# Redesigning a minibinder against a Lentilactobacillus DUF4145 domain-containing protein

Target sequence: MNEIPKKCPICEYAGIQTILSKTKPVQGKNFGSAAYMVWVTKCENCQQPAAYRVDLNPVGNPIRFELIVPIATKIHDISQVIMDLSDRFVDTYHQAQIAERYGLTEIAGMGYRKALEILVTDFAMKDLFVTDEEAVKLPLSQLINKIPNEEIRDTAKAGAWIGNDEAHYFRENPNYGIDELKGWLSAFMSYVETVEKTKQASELVNSKNKLKPKSQN

Starting binder, 67 residues: NDDSETIDEEIRRIAERAIDQLRKQGNDRNAESVEPLAASVKDYPEEVKKIILQLLQDLYPILAALS

The site lies mainly on the target's strands, where nonpolar Val38, Pro49, Ile68 and Val69 accompany charged Arg53, Asp55 and Glu66, with Lys29 on a nearby loop. The binder meets it through helices 2 and 3. All structures and effects here come from computation, not experiment. Below, residues belong to the binder unless marked as the target's.

## Tyrosine in place of Val34, histidine in place of Tyr44

Val34, in helix 2, grazes target Ile68, and loop residue Tyr44 grazes target Ser21 and Thr23. Would tyrosine and histidine here bind better or worse?

Neither: predicted binding is similar, and the starting design remains the current lead. Tyr34 hydrogen-bonds to the target's Ile68 backbone and touches its Val69, while His44 bonds to target Ser21. Leu59 loses target Val69, perhaps offsetting these gains.

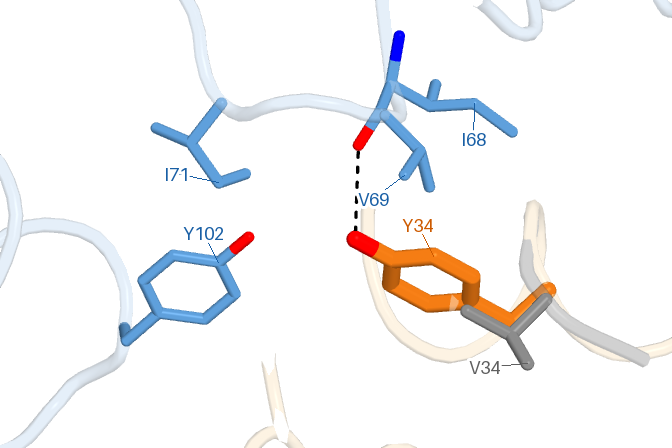
Tyrosine (orange) in place of Val34 (gray), with target Ile68, Val69, Ile71 and Tyr102 (blue). Only one of the repeated predictions is pictured each time, with dashes for its possible hydrogen bonds; some don't hold up in repeat predictions, and the text doesn't count them.

## Lysine in place of Asn30, glutamine in place of Asp58

Asn30, in helix 2, brushes target Tyr102, while Asp58, in helix 3, has no lasting contact. What do lysine and glutamine here do to affinity?

They raise predicted affinity, and both are kept. Lys30 hydrogen-bonds to the target's Ile68 backbone, Gln58 grazes its Pro70, and Ile62 and Leu66 meet its Tyr102. Lysine's reach may help, but neither change is tested alone.

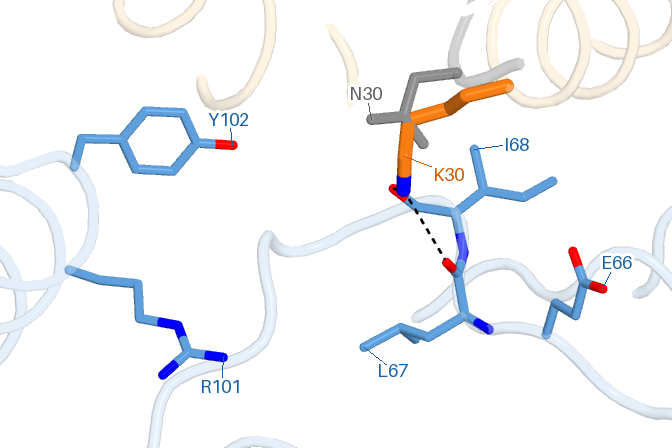
Lysine in place of Asn30, with target Glu66, Ile68 and Tyr102.

## Leucine in place of Pro36

Pro36, in helix 2, rests on target Thr23, Tyr36 and Val38. Is leucine here bad news for binding?

No, predicted binding rises, and this mutant becomes the current lead. Leu36 keeps those partners and adds target Val26 and Met37. It probably fills this patch more fully, and removing proline may also steady the helix.

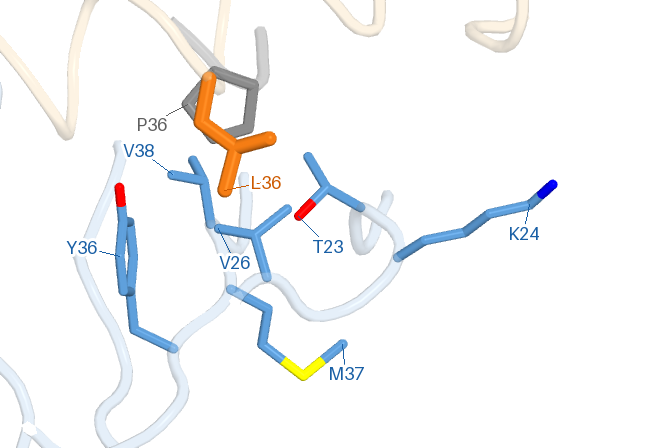
Leucine in place of Pro36, with target Thr23, Val26, Tyr36, Met37 and Val38.

## Phenylalanine in place of Leu55, glutamine in place of Leu63

In helix 3, Leu55 lies against target Pro49, Ala50 and Val69, and Leu63 skims target Ile71. Is a mutant with phenylalanine and glutamine here worse than the current lead?

Yes, it is predicted to bind worse and is dropped. Phe55 adds target Ala51, but Gln63 has no steady partner and Ile62 loses target Ile71. The ring may fit awkwardly, or Leu63's nonpolar bulk may be missed.

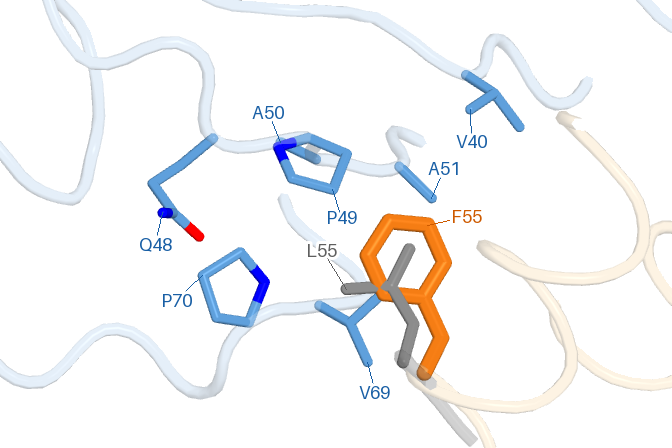
Phenylalanine in place of Leu55, with target Pro49, Ala50, Ala51 and Val69.

## Tyrosine in place of both Ser33 and Val48

Ser33, in helix 2, touches target Ile68 and hydrogen-bonds to target Arg53. Val48, in helix 3, contacts target Leu20, Ser21 and Val40. True or false: tyrosines here weaken binding?

True: predicted binding is far weaker, and the current lead stands. The mutant cannot be placed reliably on the target, so crowding by either ring is only a guess.

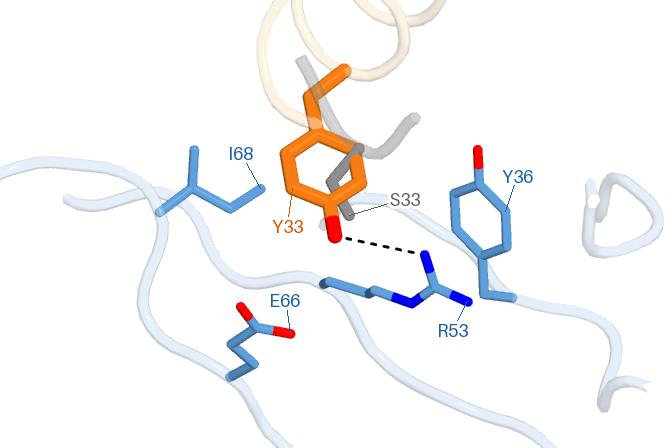
Tyrosine in place of Ser33, with target Tyr36, Arg53, Glu66 and Ile68.

## Alanine in place of Ser33, tyrosine in place of Ile62

Ser33 bonds to target Arg53, while Ile62, in helix 3, leans on target Ile71. Should we worry about binding with alanine and tyrosine here?

No, binding is expected to improve, and both carry forward. Ala33 sits against target Arg53 and Ile68 without the hydrogen bond, and Tyr62 retains target Ile71. The contacts do not explain the gain, though alanine's preference for helices could contribute.

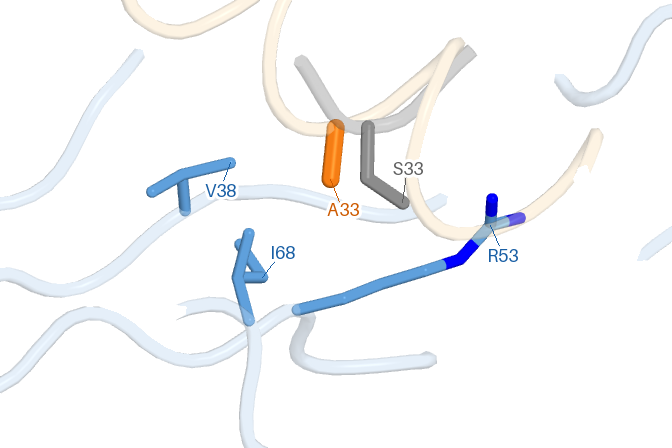
Alanine in place of Ser33, with target Val38, Arg53 and Ile68.

## Leucine in place of Gln21, aspartate in place of Glu32

Gln21, in helix 1, has no steady target partner. Glu32, in helix 2, touches target Tyr36 and forms a salt bridge with target Arg53. Would leucine and aspartate here bind better or worse?

Better, by prediction, making this the current lead. Asp32 keeps target Tyr36 but pairs with target Lys29, as does Glu35. The shorter acid may suit that lysine, although Leu21, still without contacts, could help indirectly.

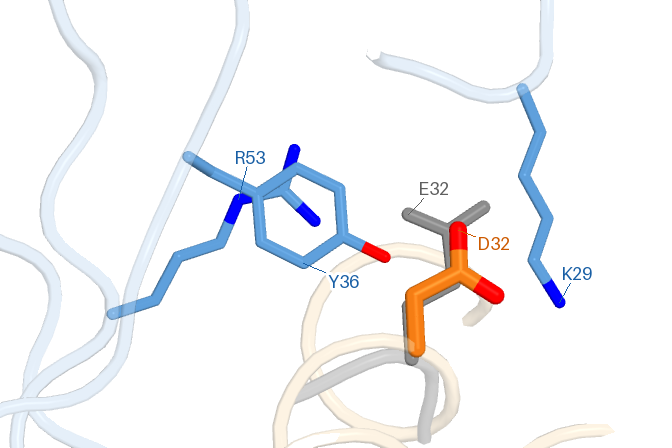
Aspartate in place of Glu32, with target Lys29, Tyr36 and Arg53.

## Glycine in place of Ala33, asparagine in place of Tyr44

Ala33 contacts target Arg53 and Ile68, and Tyr44 now rests on target Ser21 and Thr23. What do glycine and asparagine here do to affinity?

They leave computed affinity about the same and are not adopted. Gly33 only brushes target Val38 and Ile68, while Asn44 hydrogen-bonds to target Ser21. Lost packing and the new bond may cancel.

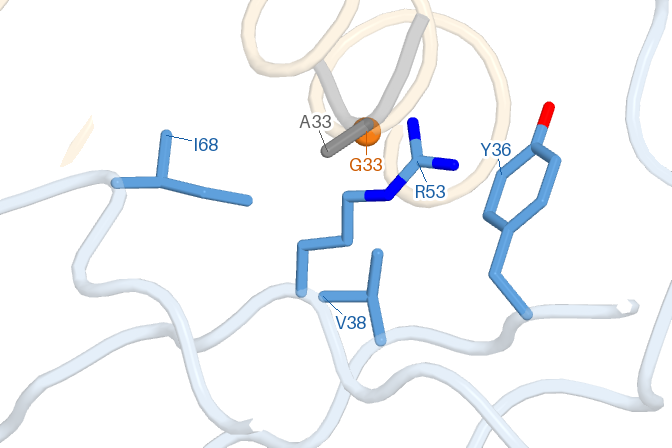
Glycine in place of Ala33, with target Val38, Arg53 and Ile68.

## Glutamine in place of Asp32, arginine in place of Tyr44

Asp32 pairs with target Lys29, and Tyr44 covers target Ser21 and Thr23. Are glutamine and arginine here bad news?

No, the prediction is neutral, and the current lead stays. Both salt bridges to target Lys29 disappear, but Gln32 hydrogen-bonds to target Arg53 and Arg44 to the target's Lys22 backbone, plausibly compensating.

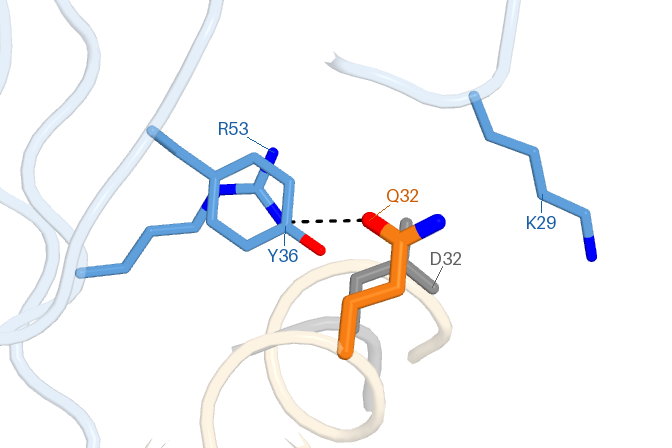
Glutamine in place of Asp32, with target Lys29, Tyr36 and Arg53.

## Glutamine in place of Ser40

Ser40, in helix 2, touches target Thr23. Is the glutamine mutant worse at binding than the current lead?

No, it is modelled as equivalent and is set aside. Gln40 also reaches target Lys24 and hydrogen-bonds to its backbone, but Tyr44 loses target Ser21, possibly an even trade.

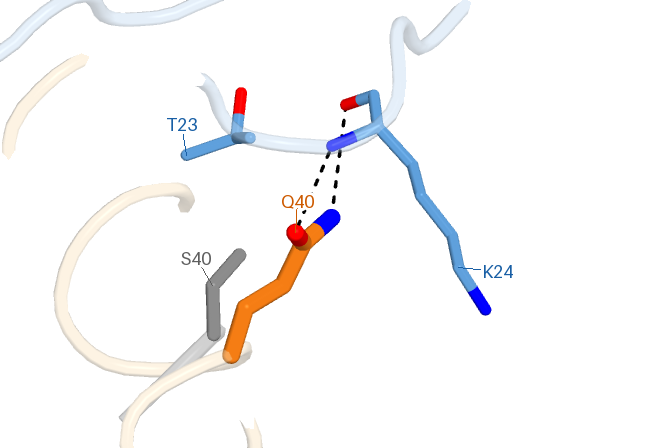
Glutamine in place of Ser40, with target Thr23 and Lys24.

## Glutamate in place of Arg23, valine in place of Leu55

Arg23, in helix 1, sits near the like-charged target Lys29, and Leu55 contacts target Pro49, Ala50 and Val69. True or false: glutamate and valine here weaken binding?

True, predicted binding weakens, so neither is kept. Glu23 removes the like-charge pairing but finds no partner, and Val55 misses target Ala50. Gln58 and Tyr62 also lose contacts, suggesting valine may be too short to seat helix 3.

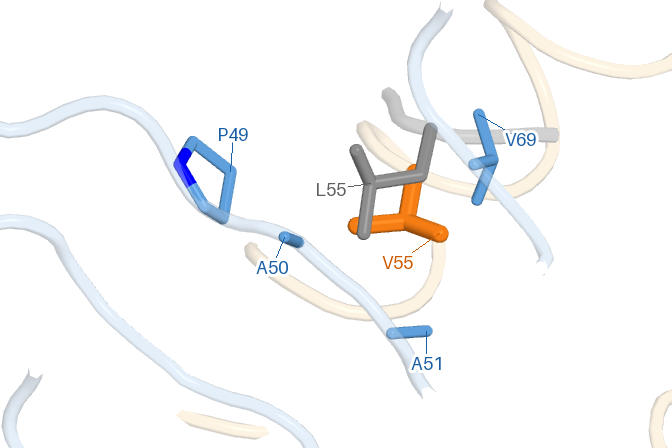
Valine in place of Leu55, with target Pro49, Ala50 and Val69.

## Glutamate in place of Ala33, histidine in place of Tyr44

Ala33 lies against target Arg53 and Ile68, and Tyr44 against target Ser21 and Thr23. Should glutamate and histidine here worry us?

Yes, binding is predicted to worsen, and the mutant is dropped. Glu33 forms a salt bridge with target Arg53 but approaches target Glu66, and Arg29 loses its bridge to target Asp55. His44 keeps target Ser21. The added acid probably disturbs the existing charge network.

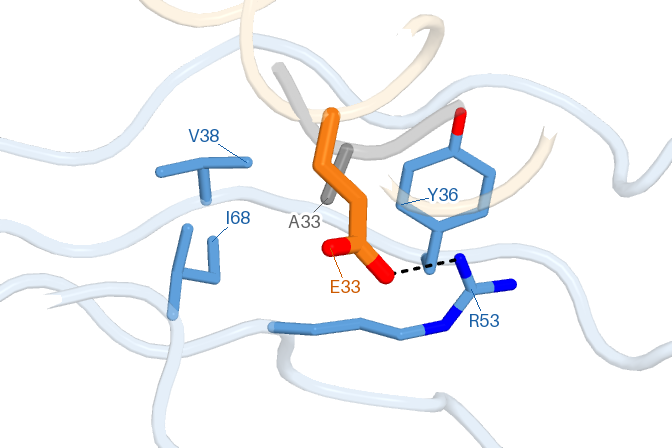
Glutamate in place of Ala33, with target Tyr36, Arg53 and Ile68.

## Leucine in place of Lys30, tyrosine in place of Ala33

Lys30 now only skims target Glu66, Leu67 and Ile68, while Ala33 meets target Arg53 and Ile68. Would leucine and tyrosine here bind better or worse?

Far worse, by prediction, so the current lead holds. Leu30 touches target Tyr102, while Tyr33 adds target Tyr36 and hydrogen-bonds to target Arg53. However, Arg29 loses its hold on target Arg53 and Asp55, suggesting that the ring displaces it, though Leu30 may share responsibility.

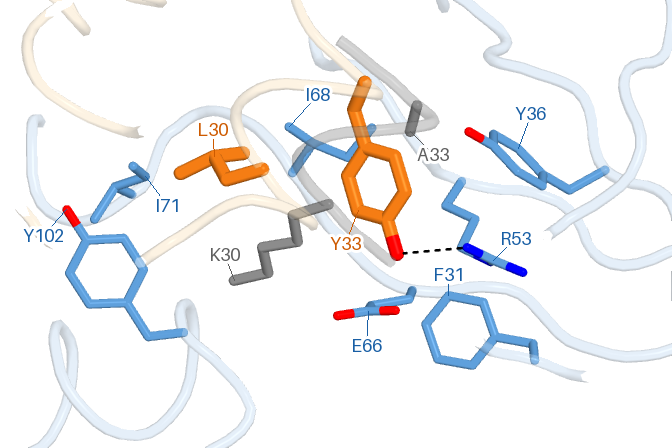
Tyrosine in place of Ala33 and leucine in place of Lys30, with target Tyr36, Arg53, Ile68 and Tyr102.

## Glutamine in place of Ser40, asparagine in place of Tyr44

Ser40 and Tyr44 both touch target Thr23, and Tyr44 also meets target Ser21. What do glutamine and asparagine together do to affinity?

They raise predicted affinity, giving a new current lead. Gln40 hydrogen-bonds to the target's Lys24 backbone and Asn44 to its Ser21, while Ile51 gains target Leu20. Since Gln40 alone is neutral, Asn44 makes the difference here, perhaps by letting both bonds form together.

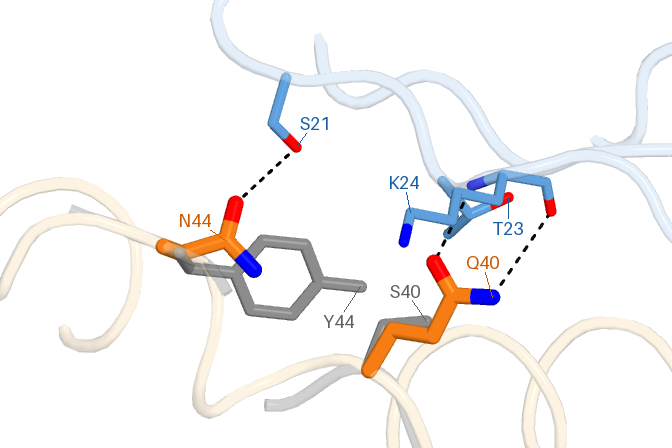
Glutamine in place of Ser40 and asparagine in place of Tyr44, with target Ser21, Thr23 and Lys24 and the old binder overlaid on the new pose.

## Arginine in place of Thr6, glutamine in place of Arg12

Neither loop residue Thr6 nor Arg12, in helix 1, steadily touches the target. Are arginine and glutamine here bad news?

No, predicted binding is similar, and neither is adopted. The new residues also lack lasting contacts, which probably explains the result.

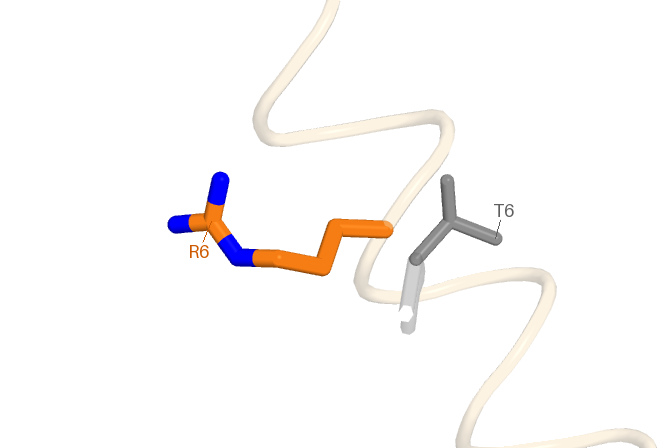
Arginine in place of Thr6, with no target residue close enough to draw.

## Arginine in place of Lys30, lysine in place of Leu37

Lys30 brushes target Glu66, Leu67 and Ile68, and Leu37, in helix 2, rests on target Val38. Is a mutant with arginine and lysine here worse than the current lead?

Yes, it is predicted to be far worse and is discarded. No reliable bound arrangement emerges. Burying lysine's charge against target Val38 is a plausible cause, but the two changes are not separated.

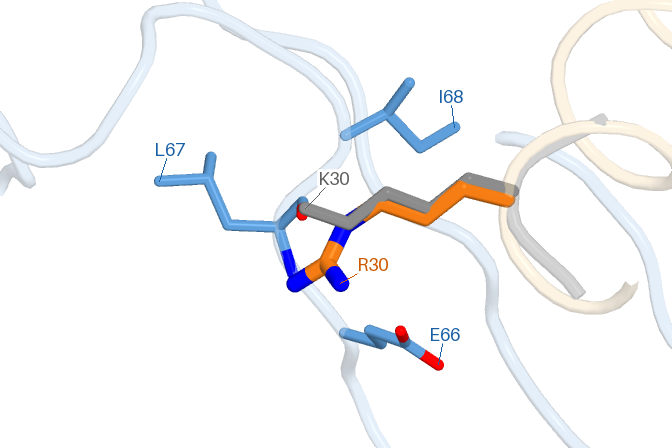
Arginine in place of Lys30, overlaid on the earlier design's pose, with target Glu66, Leu67 and Ile68.

## What this target wants

The best design overall is the lead that gains Gln40 and Asn44: NDDSETIDEEIRRIAERAIDLLRKQGNDRKADAVELLAAQVKDNPEEVKKIILQLLQQLYPYLAALS

It also carries Leu21, Lys30, Asp32, Ala33, Leu36, Gln58 and Tyr62, and is predicted to bind far better than the start.

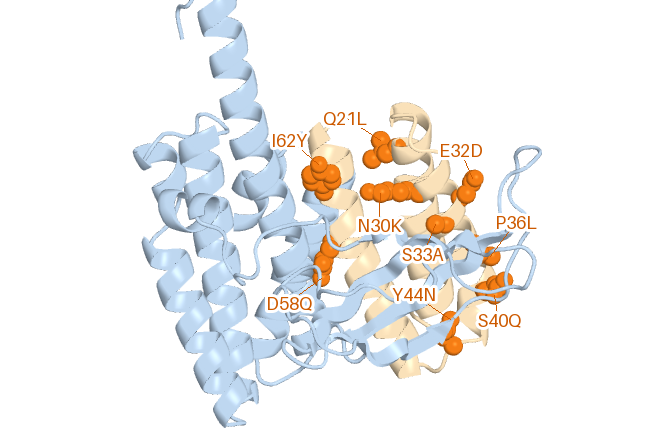
The final complex, with the target pale blue, the binder pale orange and changed side chains as orange spheres.

The predictions favor a nonpolar center, with Leu36 and Leu37 over target Val38 and Leu55 against target Pro49, Ala50 and Val69. Further along helix 3, Tyr62 meets target Ile71 and Thr194. Position 33 does best when small, apparently leaving Arg29 free to pair with target Asp55 and Glu66. Around this center, they favor acids at 32 and 35 facing target Lys29, and amides at 40 and 44 together, bonding to target Lys24 and Ser21.

They disfavor tyrosine or glutamate at 33, lysine at 37, and phenylalanine or valine at 55, although each warning comes from paired changes. A new contact seems to help only when it does not cost an equally useful one elsewhere.